# Mutating a nanobody against a Rhodococcus EthD protein

The target is an EthD domain-containing protein from an unclassified Rhodococcus; the sequence shown may be just one domain. The site spans helices and neighboring strands, mixing nonpolar, polar and charged side chains.

Target sequence: MVKLIILIKRRPDITHAEFRDRYERHASLALNYLKDVLIDYRRSYPVKEHPYMSAETGIEPSQFEYDVVTEMRLRSKEDLNVLFSILAEPKVKEVIRADGETFQDPTSIRILVCEEERSKLSDDTVTF

Starting nanobody: EVQLVESGGGLVQAGGSLRLSCVASGIISDDDVMAWYRQPPGNERDWVATIIGDYTSYADSVKGRFTVSRDNAKNTLYLQMNSLEPEDTATYYCWDVIRDIWGQGTLVTVSS

In silico complex, binder last:
């Protein structure tokens, strides 16, 4: 399996709350085109302020400049090709990129292709 | 602002080779997603190859014949095309996927 990690900064003229709200809607829009190629799609928004971040706990505020860490999991390397081919289609590009430009800084975007390793945990302990 | 300029196209006989270049006016790095596309006469653009860091991927029609590579010191993306066939006749474009910047294209004509 292949994982993309995508780092994005918000546009400077919107708040973190506005960015998160717009990106969650953008993710739903993107799934109209990407749902058949993606097996997992996640957005993680770094916490900048937290009650446990102090000199007393030794936990410092994040120095990370990106506003979101996005994860896309694909079945194979070949599906990266399919993903970018979909994003290159004129109709898809007009919809997805135009929407993205309303809230994200396109010059900030960084992409990592990752191999993922997972620790075995007690999955037979899942309870409700 | 990054601009992309393709070169190295031309007329070549079937079975021949060409090396295309795409020079970026700004810095490109291993973090960038770069791709080659081609547009055959009268047709839509088709994906050819993608490069992300050391990862490369190819369309089935060009696998084993074409190789994409990058020289970050020269801000240049390459496409080495071997064993060319008349069906490879197209205008070839490089694409900076993240910045959504396309070059103007370079024409490759493969004669039989």
């Amino acid at each position: 399996m292949v994982k993309l990690i995508i780092l994005i900064k918000r546009r400077p003229d919107i708040t973190h709350a506005e960015f998160r709200d717009r990106y969650e809607r953008h993710a739903s829009l993107a799934l109209n085109y990407l749902k058949d190629v993606l097996i997992d799609y996640r957005r993680s928004y770094p916490v900048k302020e937290h009650p446990y971040m102090s000199a007393e706990t030794g936990i410092e505020p994040s120095q990370f400049e990106y506003d979101v860490v996005t994860e896309m999991r694909l079945r194979s390397k070949e599906d990266l090709n399919v993903l970018f081919s979909i994003l290159a289609e004129p109709k898809v590009k007009e919809v997805i990129r135009a929407d993205g430009e309303t809230f994200q800084d396109p010059t900030s975007i960084r992409i990592l292709v990752c191999e993922e390793e997972r620790s075995k945990l007690s999955d037979d302990t899942v309870t409700f | 602002e990054v601009q992309l300029v393709e070169s190295g196209g031309g007329l070549v006989q079937a079975g021949g080779s060409l090396r295309l270049s795409c020079v970026a006016s700004g810095i490109i790095s291993d973090d960038d997603v770069m791709a080659w596309y081609r547009q055959p006469p009268g047709n839509e653009r088709d994906w050819v190859a993608t490069i992300i860091g050391d990862y490369t991927s190819y369309a089935d029609s060009v696998k084993g014949r074409f190789t994409v590579s990058r020289d970050n010191a020269k801000n240049t993306l390459y496409l080495q095309m071997n064993s060319l066939e008349p069906e490879d006749t197209a205008t070839y474009y490089c694409w900076d996927v993240i910045r959504d910047i396309w070059g103007q294209g370079t024409l490759v004509t493969v004669s039989s």

None of these binders has been made or assayed; all structures and outcomes are computed. Numbering is sequential along each chain and follows no antibody scheme. Every mutation is in the binder, and each mutant is built on and compared with the incumbent, the best design so far.

## 1. I52T

Ile52, in CDR2, rests against target Phe84 and Val113. What does threonine do here?

Prediction: It is expected to hurt binding, so Ile52 stays. No reliable pose emerges; a smaller, polar side chain probably suits this greasy patch poorly.

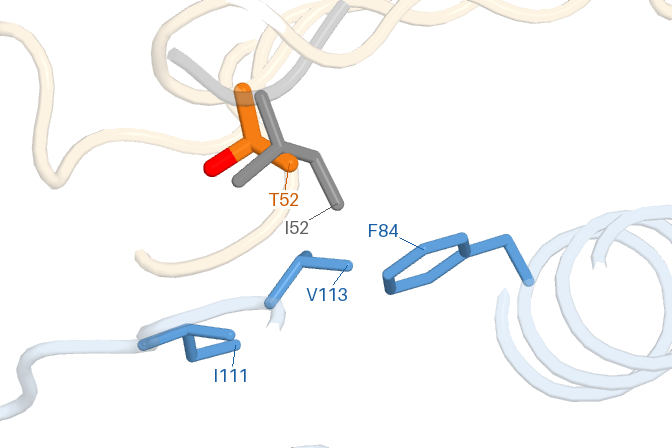
I52T near target Phe84, Ile111 and Val113, with the old side chain gray, the new one orange and target residues blue. Dashes in these pictures mark polar contacts in a single prediction; the text counts only contacts that most of the models share.

## 2. I98V

Ile98, in CDR3, touches target Ile109 and Ile111. What follows from trimming it to valine?

Prediction: The mutation is predicted to be tolerated, with no clear gain, and is not kept. Val98 retains target Ile109, loses Ile111 and adds a backbone hydrogen bond to Arg97, perhaps an even trade.

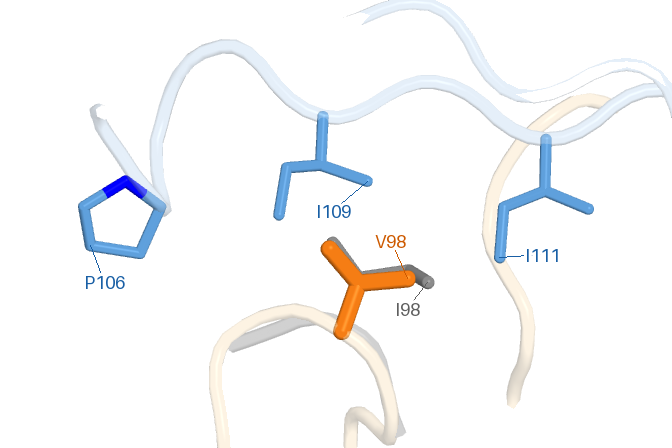
I98V beside target Pro106, Ile109 and Ile111.

## 3. Y55F + V97W

Tyr55, in CDR2, contacts target Lys77 and Leu80 and hydrogen-bonds to the Lys77 backbone. In CDR3, the Val97 backbone bonds to target Arg97. How do phenylalanine and tryptophan compare?

Prediction: This mutant is expected to be a stronger binder and becomes the incumbent. Phe55 loses the hydrogen bond but adds target Phe84 and Val113; Trp97 keeps its backbone bond and reaches target Ile111. Elsewhere, binder Tyr58 gains a backbone bond to target Asn81. Broader nonpolar packing may explain the gain, though the two mutations cannot be separated here.

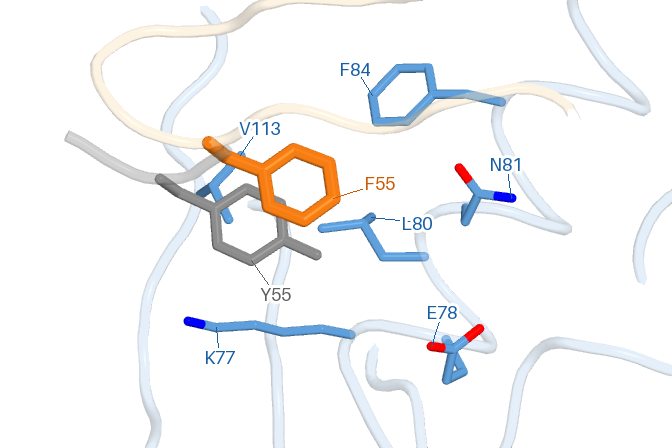
Y55F among target Lys77, Leu80, Phe84 and Val113.

## 4. I52L + S57G

In CDR2, Ile52 meets target Phe84 and Val113, while Ser57 hydrogen-bonds to target Asn81. What happens with leucine and glycine?

Prediction: The pair is predicted to be advantageous, and both carry forward. Leu52 lies against target Ile111 and Val113, while Gly57 only grazes Asn81. Leucine's shape, glycine's flexibility or both may seat the loop better.

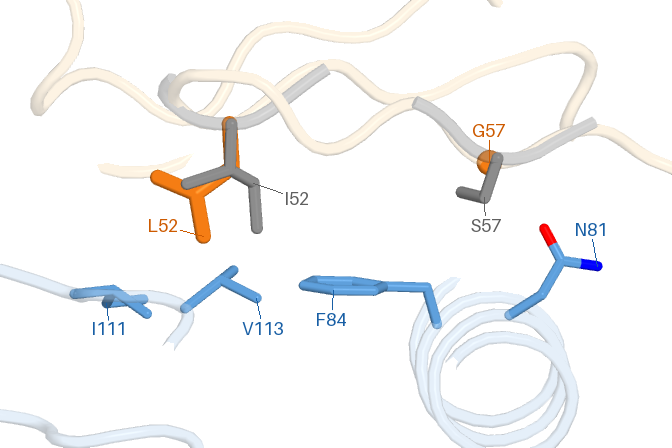
I52L + S57G near target Asn81, Phe84, Ile111 and Val113.

## 5. F55Y

Phe55 now touches target Leu80, Asn81 and Phe84. What if its hydroxyl returns?

Prediction: Tyrosine is predicted to weaken binding, so Phe55 remains. Tyr55 hydrogen-bonds to target Asn81 and contacts Lys77, Leu80, Phe84 and Val113. These contacts don't explain the loss; burying the hydroxyl may cost more than its bonds repay.

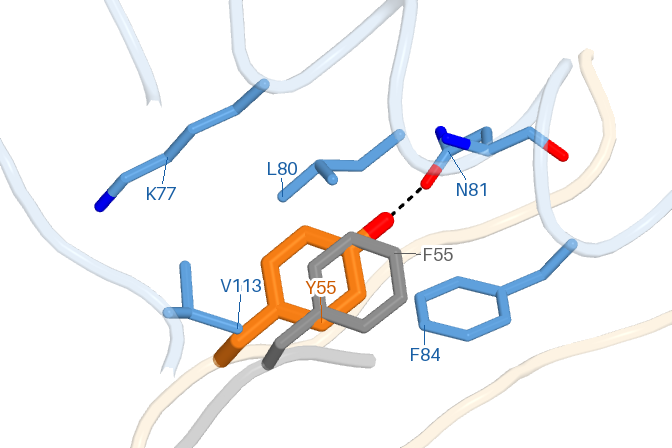
F55Y with target Lys77, Leu80, Asn81 and Phe84.

## 6. F55R

How does arginine fare in place of Phe55, against target Leu80, Asn81 and Phe84?

Prediction: By the model, this mutant is far less likely to bind, and it is dropped. Its placement is uncertain, but a charged group probably fits badly on this largely nonpolar surface.

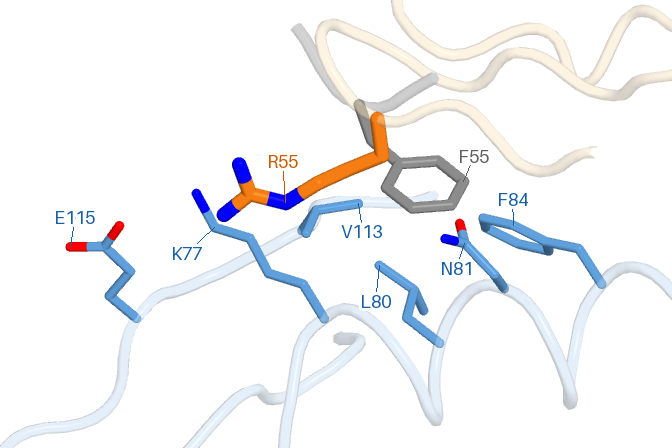
F55R near target Lys77, Leu80, Phe84 and Glu115.

## 7. F55L + D100T

Phe55 covers target Leu80, Asn81 and Phe84. Asp100, in CDR3, forms a salt bridge with target Arg97 but sits near the like-charged Glu101. What do leucine and threonine bring?

Prediction: Together they are predicted to be severely damaging, and neither is kept. With no dependable structure, the lost ring and the lost salt bridge are both plausible causes.

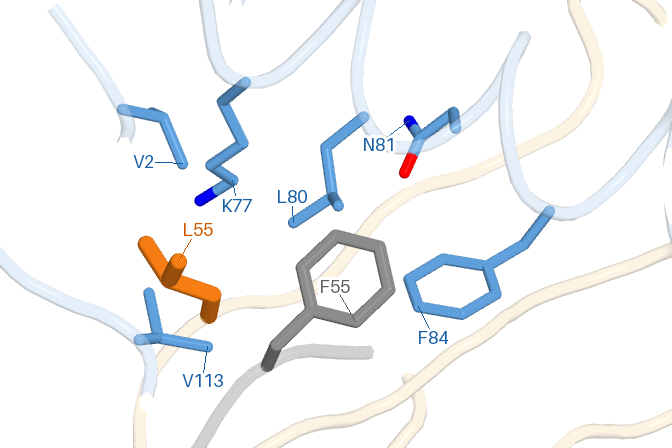
F55L beside target Leu80, Asn81 and Phe84.

## 8. D31Y + G57F

Asp31, in CDR1, leans on target Arg110, and Gly57 skims target Asn81. What is the effect of two aromatic rings?

Prediction: Binding is expected to stay about level, so the incumbent stands. Tyr31 contacts target Arg110 and Leu112, and Phe57 meets target Leu80, Asn81 and Phe84. However, binder Phe55 loses target Leu80 and Phe84, and binder Thr50 also loses Phe84. The new packing seems largely to displace the old.

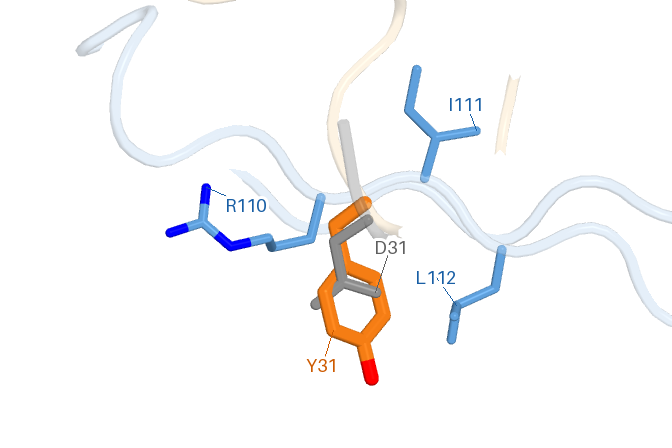
D31Y next to target Arg110, Ile111 and Leu112.

## 9. Y58S + I98W

Tyr58, in CDR2, bonds through its backbone to target Asn81; Ile98 now touches target Thr107 and Ile109. What if one shrinks and the other grows?

Prediction: The combination is expected to hurt greatly and is discarded. The model cannot place it reliably. Tryptophan may be too bulky, or serine may leave CDR2 less supported.

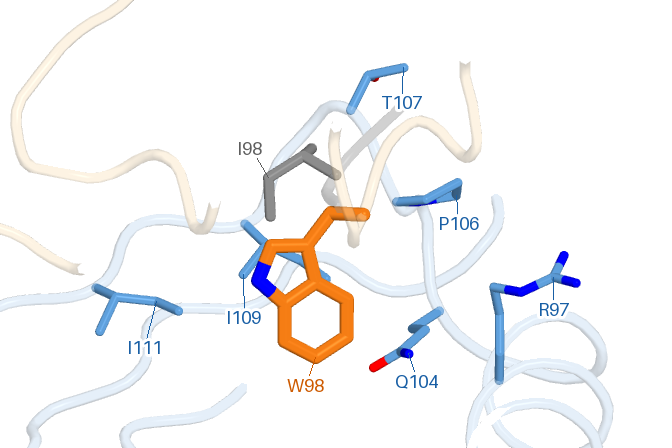
I98W among target Arg97, Thr107, Ile109 and Ile111.

## 10. L52K + F55N

Leu52 contacts target Ile111 and Val113, and Phe55 contacts target Leu80, Asn81 and Phe84. How do lysine and asparagine perform?

Prediction: A much weaker binder is expected, leaving the incumbent unchanged. No clear pose is found. Both mutations put polar groups against hydrophobic surface, a likely penalty.

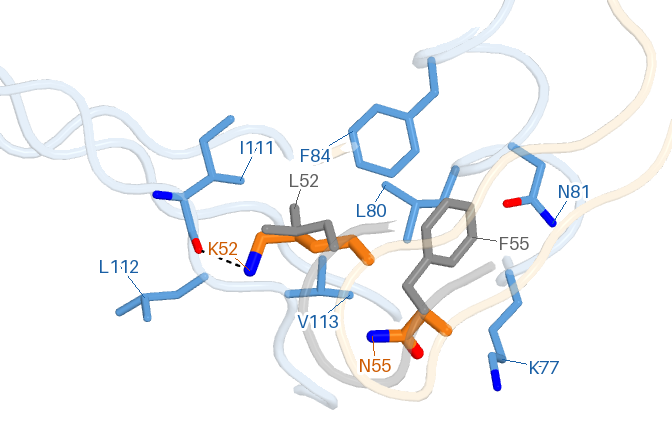
L52K + F55N facing target Leu80, Phe84, Ile111 and Val113.

## 11. Y58F + I98Y

Tyr58 has its backbone bond to target Asn81, and Ile98 adjoins target Thr107 and Ile109. What comes of phenylalanine and tyrosine?

Prediction: The pair is predicted to weaken binding and is set aside. Phe58 preserves the bond; Tyr98 touches target Ile109 and Ile111 and bonds through its backbone to Arg97. The contacts offer no clear cause, though position 98 may accommodate rings poorly.

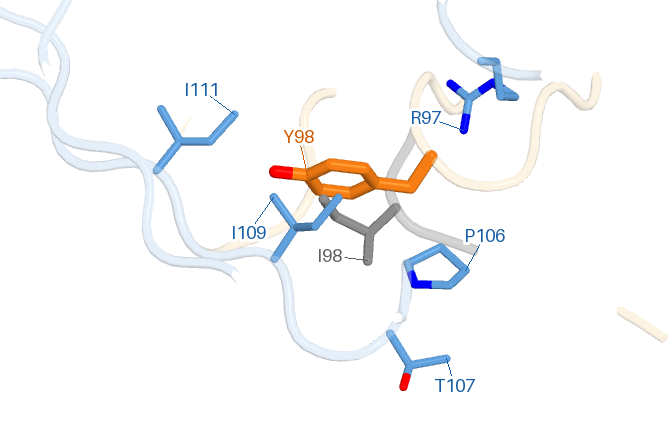
I98Y near target Arg97, Ile109 and Ile111.

## 12. L52T

Leu52 sits on target Ile111 and Val113. How does threonine behave in this newer background?

Prediction: It is predicted to be damaging, and Leu52 stays. Thr52 reaches target Phe84 and Val113, and binder Asp100 gains a salt bridge to target Lys93. As in the first mutant, threonine probably covers the nonpolar patch less well.

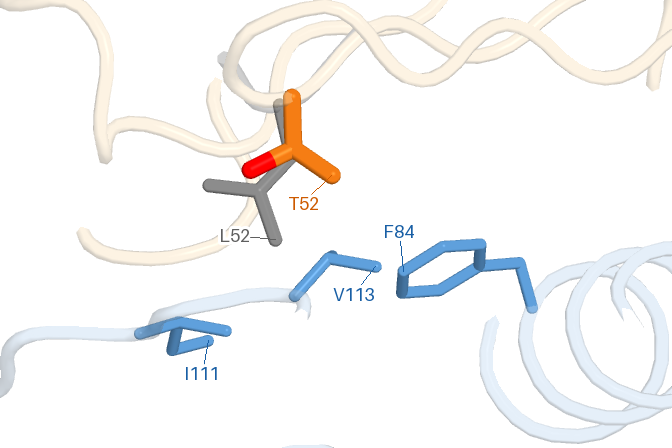
L52T against target Phe84, Ile111 and Val113.

## 13. I98D

Ile98 lies along target Thr107 and Ile109. What does a negative charge do there?

Prediction: Aspartate makes binding far less likely, by the model, and is rejected. Its contacts cannot be assigned with confidence; pulling a carboxylate out of water beside target Ile109 is presumably costly.

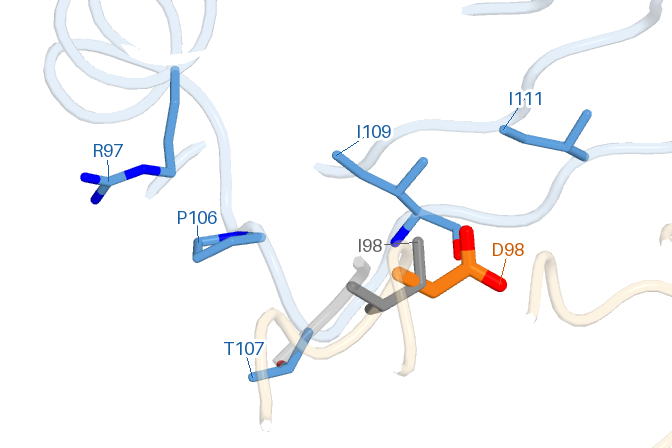
I98D with target Arg97, Thr107 and Ile109.

## 14. T50R + L52E

Thr50, in CDR2, touches target Phe84, and Leu52 touches target Ile111 and Val113. What happens when they take opposite charges?

Prediction: The mutations are predicted to weaken binding sharply, so neither carries forward. No trustworthy pose results, and the hydrophobic patch likely offers neither charge a partner.

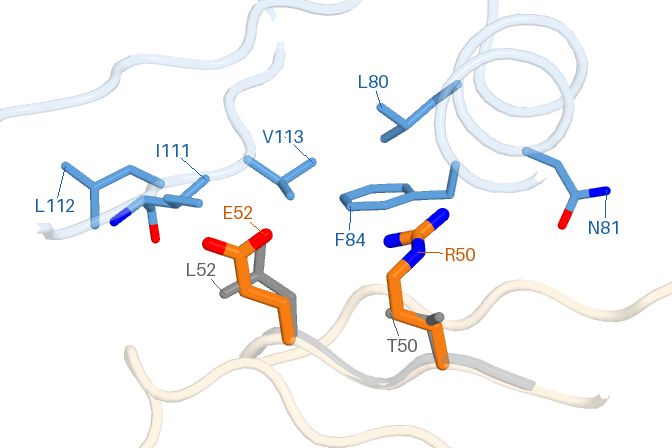
T50R + L52E laid onto the earlier design's pose, near target Phe84, Ile111 and Val113.

## 15. G57S + D100E

Gly57 brushes target Asn81, while Asp100 pairs with target Arg97 near Glu101. What about restoring serine and lengthening the acid?

Prediction: This is expected to hurt badly, and the incumbent holds. The binding geometry is unresolved. Serine may constrain CDR2, or glutamate may misplace the charge.

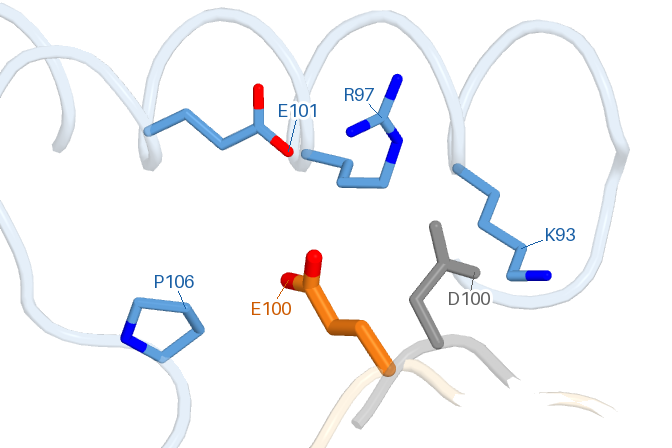
D100E near target Lys93, Arg97 and Glu101.

## 16. W97G

Trp97 hydrogen-bonds through its backbone to target Arg97. What follows from removing its side chain?

Prediction: Glycine is predicted to strengthen binding and joins the incumbent. The backbone bond survives, and binder Asp100 gains a salt bridge to target Lys93, although binder Tyr37 loses a hydrogen bond to the target Ala88 backbone. The ring appears dispensable, and CDR3 may settle better without it.

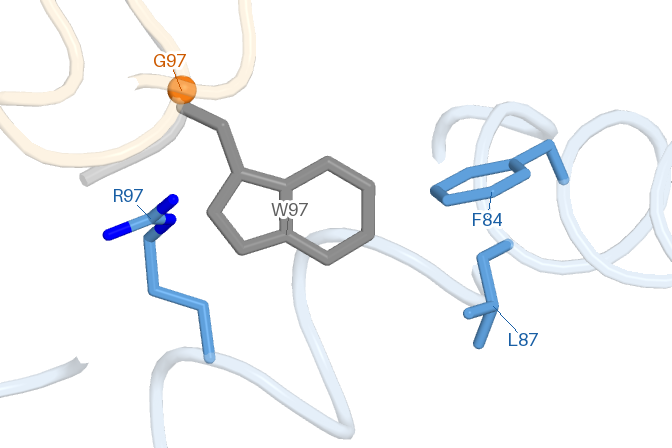
W97G beside target Phe84, Leu87 and Arg97.

## 17. D32Q

Asp32, in CDR1, has no consistent contact with the target. What does glutamine change?

Prediction: The mutation is expected to help and is kept. Gln32 only just reaches target Arg110, but binder Asp31 gains a backbone-to-backbone hydrogen bond with target Ile111, and binder Val33 and Leu52 gain contact with target Phe84. The benefit is probably indirect, through loop positioning.

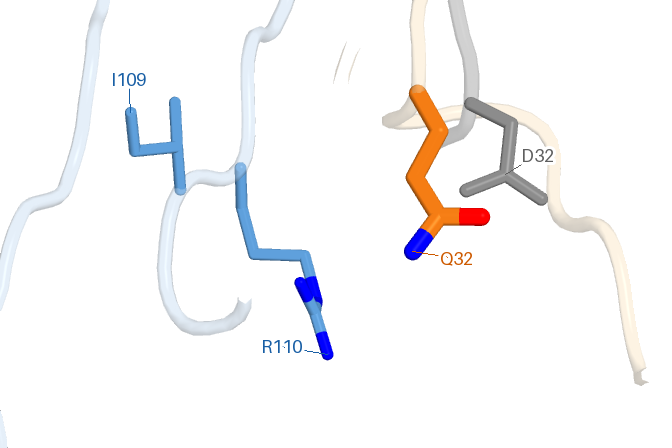
D32Q near target Ile109 and Arg110.

## What does this target want from a binder?

The best design overall carries D32Q + I52L + Y55F + S57G + V97G. It is expected to be a far stronger binder than the starting nanobody, and its interface is modelled with confidence.

Final sequence: EVQLVESGGGLVQAGGSLRLSCVASGIISDDQVMAWYRQPPGNERDWVATILGDFTGYADSVKGRFTVSRDNAKNTLYLQMNSLEPEDTATYYCWDGIRDIWGQGTLVTVSS

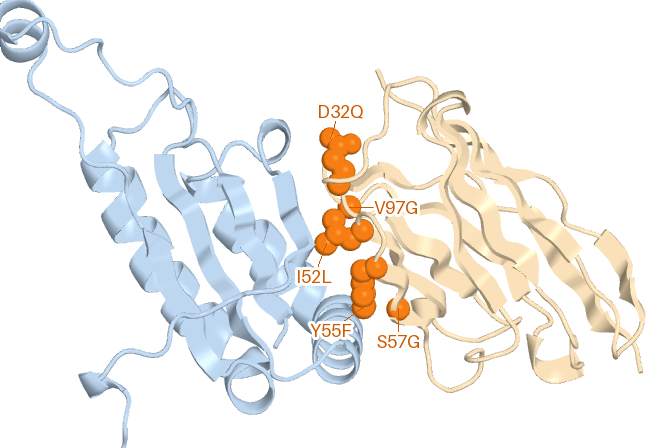
The final complex, with the target pale blue, the binder pale orange and side chains that differ from the start as orange spheres.

The predictions favor a largely nonpolar center, with binder Val33, Thr50, Leu52 and Phe55 covering target Leu80, Phe84, Ile111 and Val113. Among the residues tried, position 52 prefers an aliphatic side chain and position 55 a plain phenyl ring. Position 98 suits isoleucine or valine against target Ile109.

Around that center, the favored design pairs binder Asp31 with target Arg110, and binder Asp100 with target Lys93 and Arg97. Binder positions 31, 58 and 97 supply backbone hydrogen bonds, while framework Tyr37 and Trp47 rest on target Ala88. Glycine is preferred to tryptophan at 97, and glutamine to aspartate at 32.

The predictions argue against threonine at 52, tyrosine or arginine at 55, and aspartate at 98. Charges at 50 and 52, rings at 98 and replacements for Asp100 also look risky, though that evidence comes only from paired mutations. Extra contacts alone do not ensure better predicted binding, especially when they displace a neighbor's.